Substitutions at the interface of a minibinder with a Flammeovirga Fur family regulator

The starting design was a helical minibinder of 93 residues, which lay with its first helix against a Fur family transcriptional regulator from Flammeovirga.

Target: MKNEQNIFDLLSSYGIRKTNFRIELLRLFLQKGHGLSHKDIKEEIQCMPDKVTIYRALDTFLEKGIIHRVPDINNVSKYALTNTTSTQSQHNHAHFICKECKKTFCMSEIQIPEVRSKNGFAIESTKLVLEGICPNCNSN

Starting design: QNKYKNKELYQLLIRFLILIEQLKNAKSEKARKAILKSVEETHEEALKILKEKKGEYSKNALKLFFNIIQELAKYLSAKMAKKFIKEFKKAVQ

A model of the two together, with the target as the first chain:
């Protein structure tokens, strides 16, 4: 289908060599819409990827910039698609951690205020972490 | 191929792909309306990005962009889909 070809073309555009696992990994990130850990990926993808295969694919996706690291309530490594395209905040956006389901969401629409140091600190990035109850957990 | 010049476009494509998945899985009219609002906002940002970099995106990158917009159009009203495609075509000329 056209959506499958779009996934192939998107990986190619990022310079990512296509493998069956990497195609399914991108599909999973698109489907879930929240941060994913190694455990989440292992449980959701039907092929039998060993731990090294998962780490290698994640490292490649990080290096090529299609995903980024996101905070987790228990400090487990989590990753999410990079989709912040504003010219003013390409590397800065807010994350929301749900205390009920423990999922982490990217809140790309929330602009983080520019912070400047008057004491000579060179600020290279700003992170905003929100905590609370996500819509799914709040509606139950 | 100019990877860095196209990167903003590729990130925008990911945003549209996420919105497509959300529209596919919307379980209520309230959820659908919220997603469509995000589609409108993403459309406005996309127009800014395309106009700012007029003529700098590769032919293959623009082809992929319009393929994804055509997929999105399946989940929009005919009026909205026609408007989006027309405005995007104008923005890249």

Binder helix 1 covered a largely hydrophobic surface formed by target Tyr14, Leu30 and Leu81. Helices 1 and 2 met the target loop around Asn83 and Thr85, while helix 3 rested on target Asn6, Asp9 and Leu10. All structures and binding outcomes described here were computed, not measured. Each candidate was made from the best design so far, the incumbent, and compared with it; substitutions always refer to the binder.

1. The first candidate combined E8N, L17S and E52T. Glu8 had grazed the target loop, Leu17 had rested on target Leu30, and Glu52 had no lasting contact. Predicted binding was reduced. Ser17 scarcely reached Leu30, suggesting that a small polar side chain left this hydrophobic spot poorly covered.

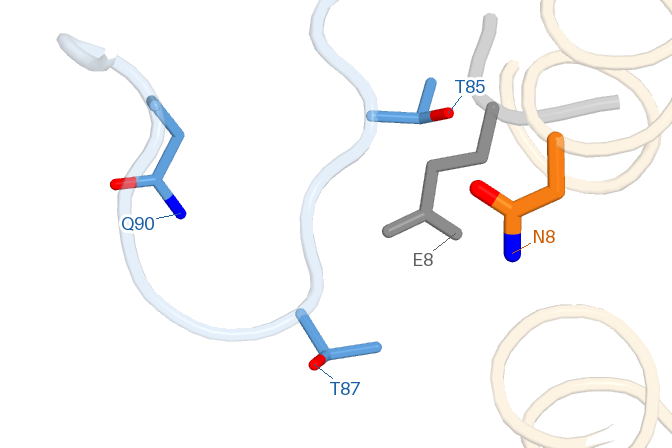
E8N near target Thr85, Thr87 and Gln90, with the old side chain gray, the new one orange and target residues blue. Only one of the repeated predictions is pictured each time, with dashes for its possible hydrogen bonds; a bond that most other predictions lack is treated as absent in the text.

2. Y10K and E21L replaced helix 1 residues lying against target Ser13 and Tyr14, and target Leu30, respectively. The pair greatly reduced predicted binding. Lys10 hydrogen-bonded to the Ser13 backbone and Leu21 added target Gln31, but binder Ile49 left the loop and binder Lys74 approached target Lys2, a possible source of repulsion.

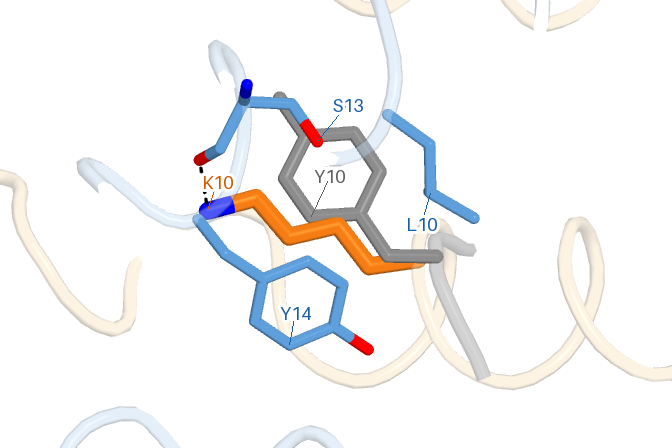
Y10K beside target Leu10, Ser13 and Tyr14.

3. E8L accompanied L64Q and I68L in helix 3, where Leu64 had touched target Asn6, Asp9 and Leu10, and Ile68 had touched Asn6. Predicted binding was reduced. Leu8 settled on target Thr85, but Gln64 kept only Asp9 and Leu68 drew back from Asn6. A new hydrogen bond to Asp9 apparently could not replace the lost packing.

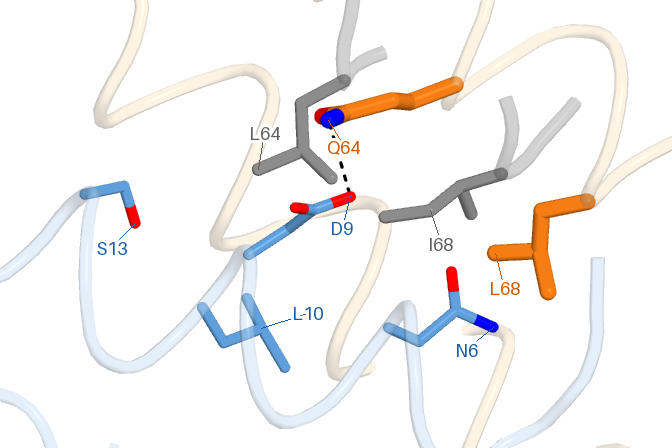
L64Q and I68L facing target Asn6, Asp9, Leu10 and Ser13.

4. E8R, Y10Q and E41V altered a glutamate at the loop's edge, the tyrosine on target Ser13 and Tyr14, and a residue without steady contact. Together they improved predicted binding, and this candidate became the incumbent. Gln10 hydrogen-bonded to both the backbone and side chain of Ser13 while staying against Tyr14. This fit of a neutral amide may have outweighed several lost loop contacts, although its effect was not isolated.

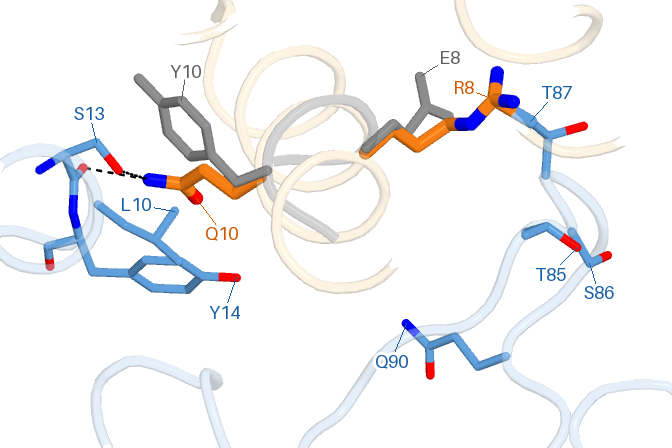
Y10Q and E8R with target Ser13, Tyr14 and the loop around Thr87.

5. R8D and L12F changed helix 1 residues that only brushed the target loop. Predicted binding was essentially unchanged, and the incumbent stayed. Asp8 met target Ser86 and Phe12 met Thr85; the tolerated charge reversal suggested that position 8 was permissive.

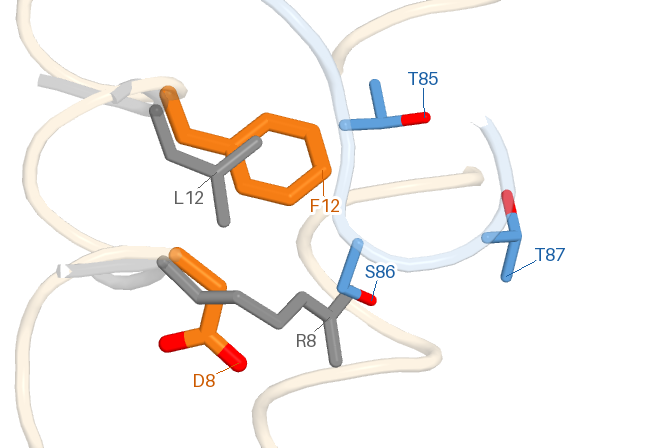
R8D and L12F beside target Thr85, Ser86 and Thr87.

6. I14F, L64V and I68E replaced the isoleucine nestled among target Leu10, Tyr14, Ile66 and Leu81, along with the helix 3 residues covering target Asn6. Predicted binding was severely reduced, and the complex could not be modelled reliably. A phenyl ring may have crowded the hydrophobic site, but the helix 3 changes could equally have contributed.

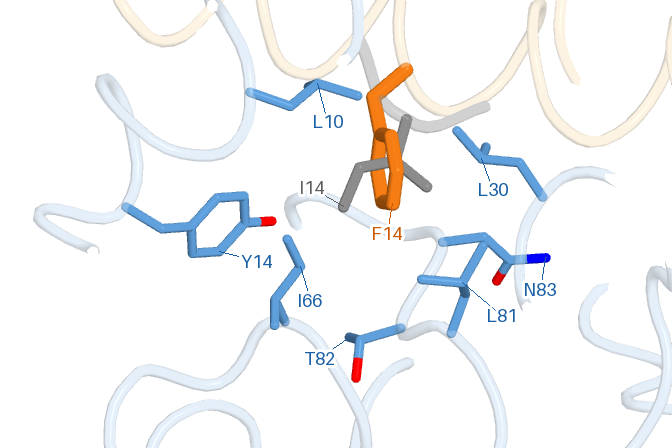
I14F among target Leu10, Tyr14, Ile66 and Leu81.

7. N25Q lengthened a helix 1 residue that had no regular partner, and I68V shortened one resting on target Asn6. The result was improved predicted binding and a new incumbent. Gln25 hydrogen-bonded to the backbone of target Gln31, plausibly thanks to its extra methylene, while Val68 retained Asn6. Binder Gln11 also gained a hydrogen bond to the target Asn83 backbone.

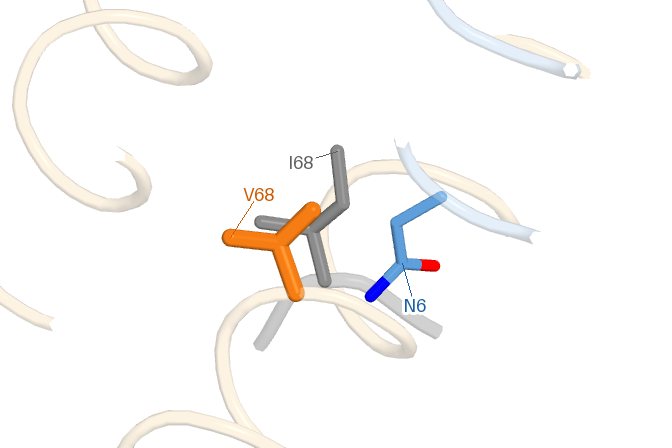
I68V against target Asn6.

8. In K7M, Q10K and I20L, the original lysine had hydrogen-bonded to target Gln90 and the glutamine to target Ser13; Ile20 had no steady contact. Predicted binding was reduced. Met7 moved to target Tyr14, and Lys10 kept only the backbone bond to Ser13. The lost polar contacts offered a likely explanation, and binder Lys74 again neared target Lys2.

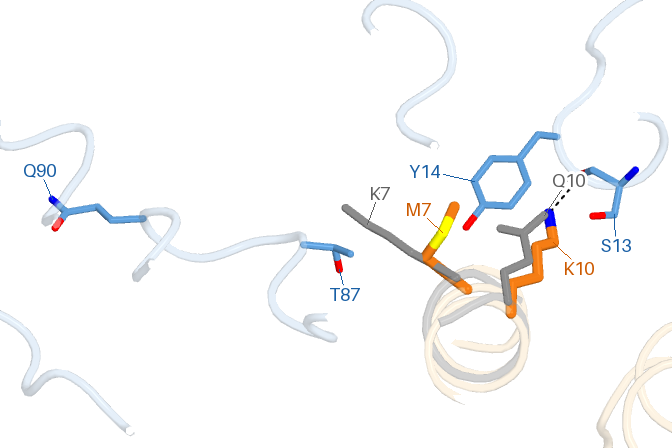
Q10K and K7M with target Ser13, Tyr14, Thr87 and Gln90.

9. L64K and E71H acted on helix 3, where Leu64 had lain on target Asn6 and Asp9, and Glu71 on Asn3. A large reduction in predicted binding followed. Lys64 touched only Asp9, His71 hardly reached Asn3, and binder Val68 lost Asn6. The helix seemed to loosen despite a positive charge placed beside an aspartate.

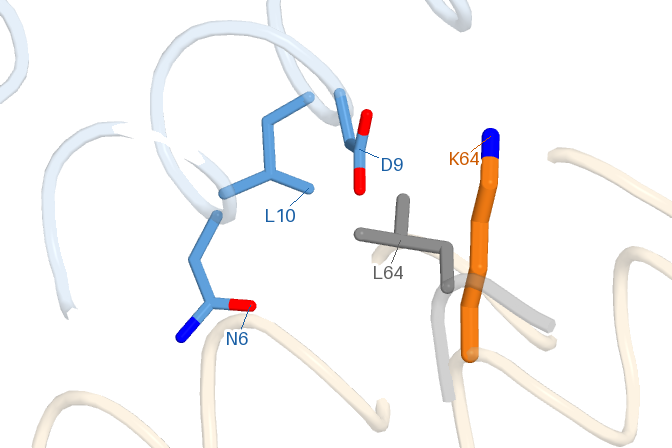
L64K near target Asn6, Asp9 and Leu10.

10. R15L and L17K replaced helix 1 residues in contact with target Asn83 and Leu30, respectively. Predicted binding was sharply reduced, with no dependable placement of the binder. Putting a hydrocarbon against the polar loop and a charge against leucine probably mismatched both surfaces.

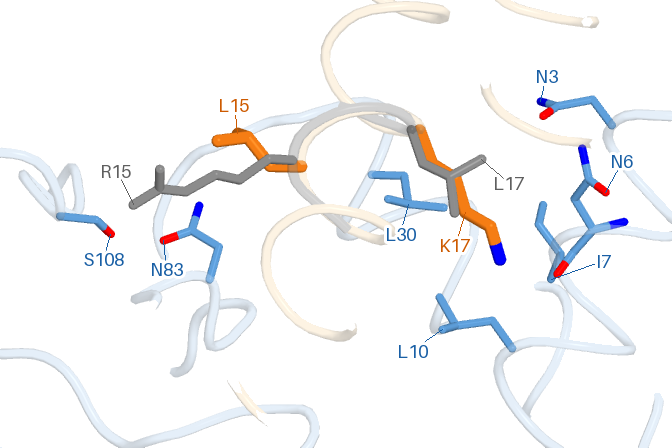
L17K and R15L near target Leu10, Leu30 and Asn83, with the variant laid onto the earlier design's pose.

11. L12F returned, now with E45A and K74E. Leu12 had touched target Thr85, whereas neither Glu45 nor Lys74 had a persistent partner. This combination improved predicted binding and became the incumbent. Phe12 spanned target Thr84 and Thr85, Ala45 met Ser86, and binder Arg8 hydrogen-bonded to the Thr87 backbone. The loop may have settled more closely between the broad ring and small alanine. Glu74 made no steady contact but removed a possible repulsion with target Lys2.

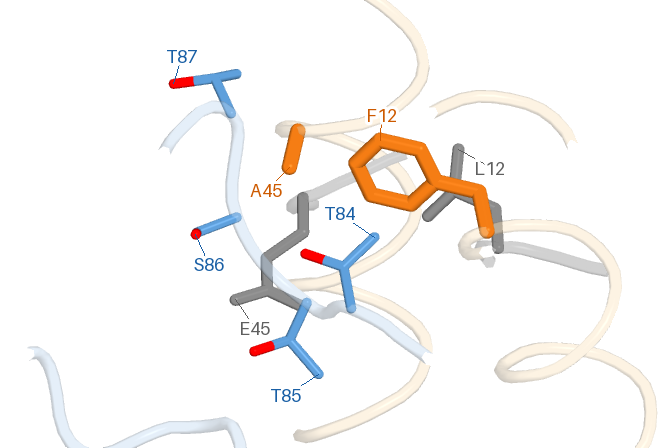
L12F and E45A along target Thr84 to Thr87.

12. R15L was next combined with E71K and E74Q. Arg15 had spanned target Asn83 to Thr85, Glu71 had touched Asn3 and hydrogen-bonded to Asn6, and Glu74 had stood clear. Predicted binding was greatly reduced. Leu15 retained only Asn83, and Lys71 merely skimmed the target's amino terminus, so both flanks of the interface probably weakened.

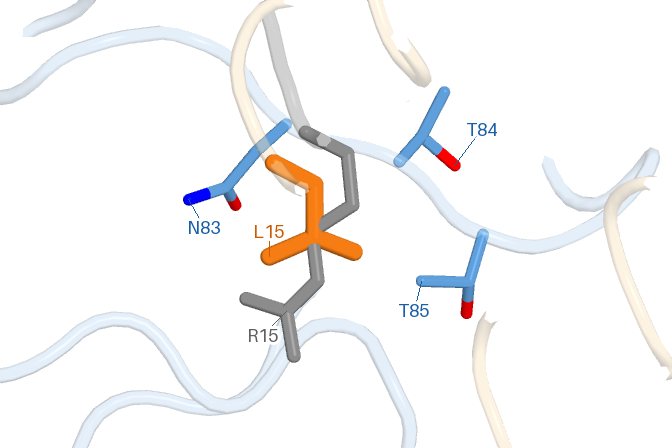
R15L beside target Asn83, Thr84 and Thr85.

13. F12Y, L17F and A45L enlarged side chains that had met target Thr84 and Thr85, Leu30, and Ser86, respectively. The candidate showed reduced predicted binding. Phe17 reached further, to target Asn6, Ile7 and Leu10, but Tyr12 lost Thr84, Leu45 lost Ser86, and contacts with Thr87 disappeared. Added bulk may have displaced the loop.

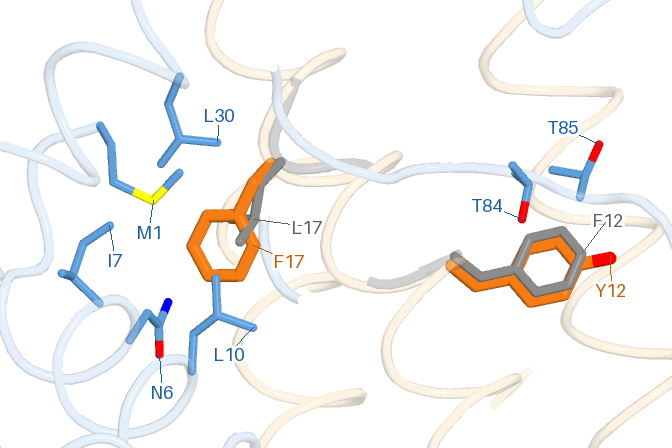
L17F and F12Y with target Leu10, Leu30, Thr84 and Thr85.

14. R15E reversed the charge lying along target Asn83 to Thr85, while K79A changed a helix 4 residue without steady contact. Predicted binding stayed about the same, so neither was kept. Glu15 hydrogen-bonded to Asn83 and retained both threonines, suggesting that a flexible polar side chain mattered more here than the sign of its charge.

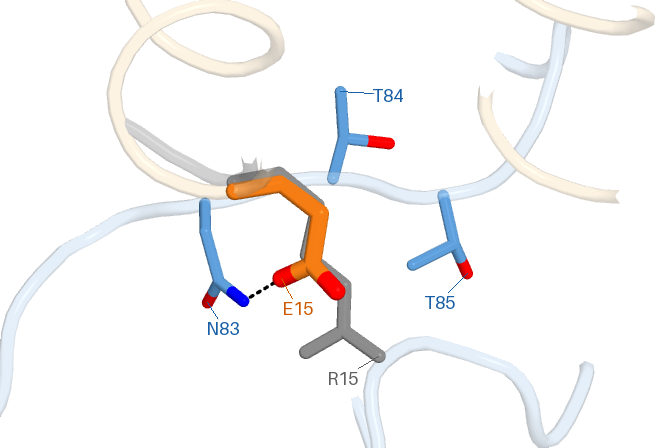
R15E beside target Asn83, Thr84 and Thr85.

15. E21Q and I49F replaced the glutamate on target Leu30 and Gln31 and the isoleucine on target Thr87. Predicted binding was effectively unchanged, and the incumbent remained. Gln21 preserved both contacts, implying that the charge was dispensable, while Phe49 only grazed Thr87.

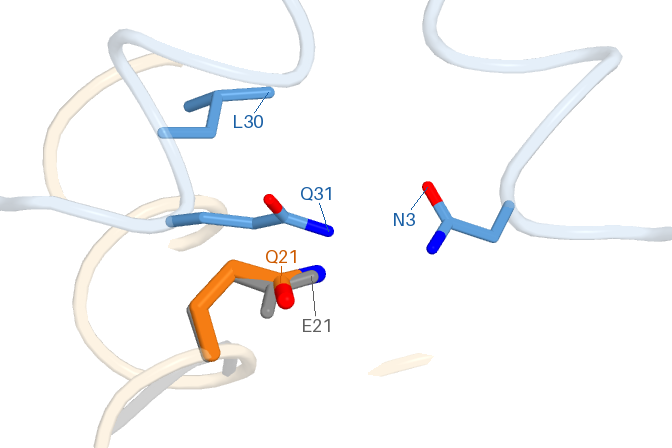
E21Q near target Asn3, Leu30 and Gln31.

16. Q10M, I18W and N67H came together. Gln10 had hydrogen-bonded to target Ser13, Ile18 had covered Leu81 and Asn83, and Asn67 had formed a backbone hydrogen bond with Asn6. Predicted binding was heavily reduced. Those hydrogen bonds vanished, and Trp18 exchanged Asn83 for Leu30. Its bulk may have lifted helix 1, since binder Gln11 and Phe12 also lost loop contacts.

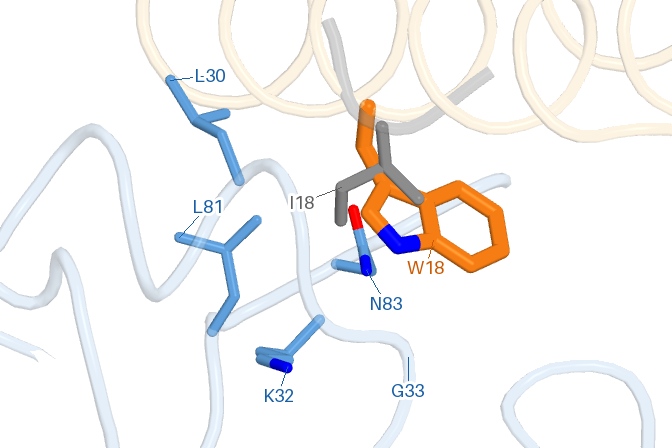
I18W among target Leu30, Leu81 and Asn83.

17. F12W, L17D and K24R altered residues that had rested on the target's Thr84 and Thr85, rested on Leu30, and brushed Asn3, respectively. Predicted binding was drastically reduced, and no reliable complex emerged. A carboxylate facing Leu30 was a plausible cause, though the larger ring at position 12 could also have interfered.

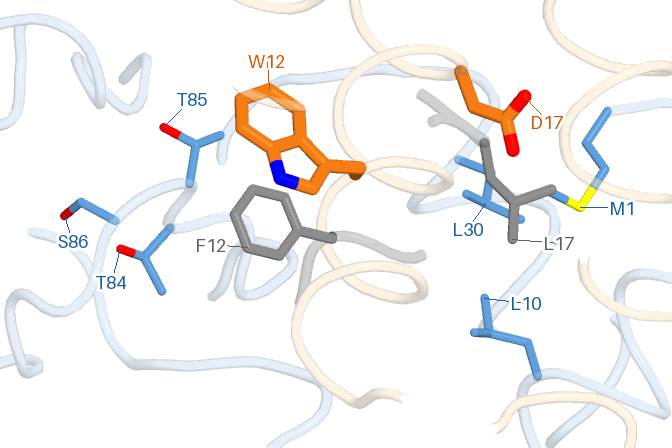
F12W and L17D near target Leu10, Leu30, Thr84 and Thr85.

18. Q10E, R15Y and I18L changed the helix 1 partners of target Ser13, of Asn83 to Thr85, and of Leu81 and Asn83. They reduced predicted binding by a wide margin. Glu10 lost the backbone bond, as expected of a carboxylate unable to donate one, and Tyr15 lost Thr84. Leu18 abandoned both partners for Leu30, hinting that isoleucine's branching mattered.

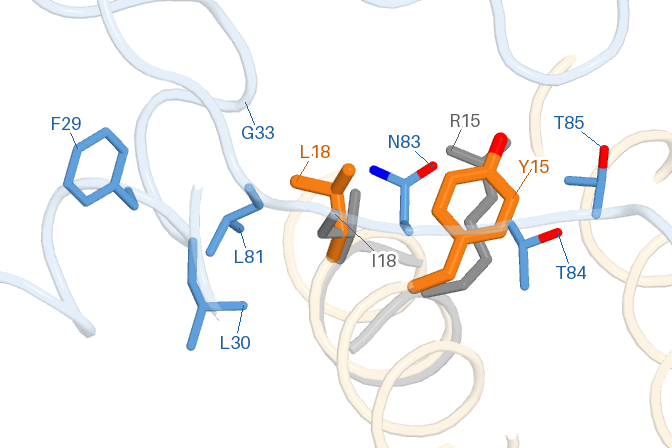
R15Y and I18L with target Leu30, Leu81 and Asn83 to Thr85.

19. Q10N shortened the amide bonded to target Ser13, while T42E and I49T changed helix 2 residues that had grazed Thr84 and Thr85, and touched Thr87, respectively. Predicted binding was reduced. Asn10 preserved the glutamine's contacts, but Glu42 and Thr49 had no steady partners and binder Arg8 lost its hydrogen bond. Looser contact with the loop was therefore the likelier cause.

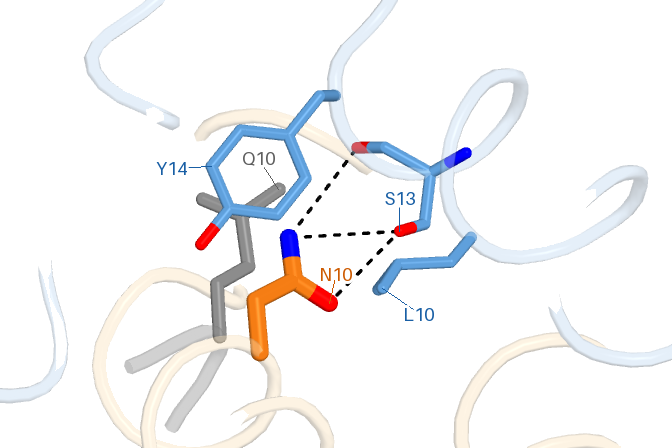
Q10N beside target Leu10, Ser13 and Tyr14.

Candidate 11 was the best design overall, with a confidently modelled interface and greatly improved predicted binding relative to the start. It carried E8R, Y10Q, L12F, N25Q, E41V, E45A, I68V and K74E.

Final design: QNKYKNKRLQQFLIRFLILIEQLKQAKSEKARKAILKSVEVTHEAALKILKEKKGEYSKNALKLFFNVIQELAEYLSAKMAKKFIKEFKKAVQ

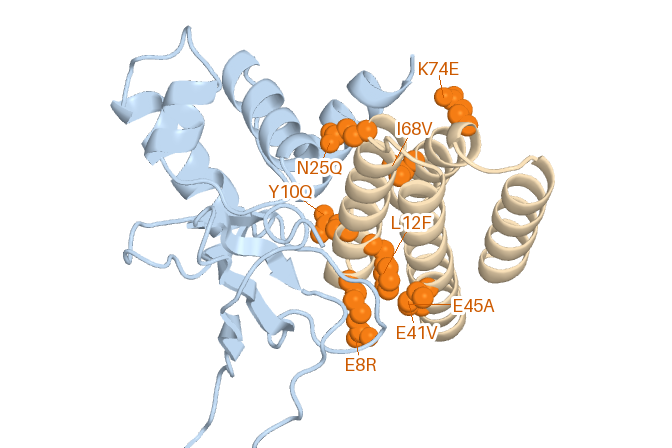
The final complex, with the target pale blue, the binder pale orange and side chains differing from the start as orange spheres.

Because substitutions always came in groups, preferences at single positions remained inferences. The predictions favored an aliphatic center on binder helix 1, with Ile14, Leu17 and Ile18 covering target Leu10, Tyr14, Leu30, Ile66 and Leu81. Around it they favored neutral amides, Gln10 at target Ser13 and Gln25 at the Gln31 backbone, with glutamate or glutamine at position 21. The target loop from Thr82 to Thr87 was best served by binder Gln11, Phe12, a flexible polar residue at 15, a small one at 45 and a hydrophobic one at 49. On helix 3, Leu64, Asn67, Val68 and Glu71 suited target Asn3, Asn6, Asp9 and Leu10. The changes to avoid, on these predictions, were polar or charged residues at binder positions 17 and 64, large rings at 14 and 18, leucine or tyrosine at 15, and lysine at 10 or near the target's amino terminus.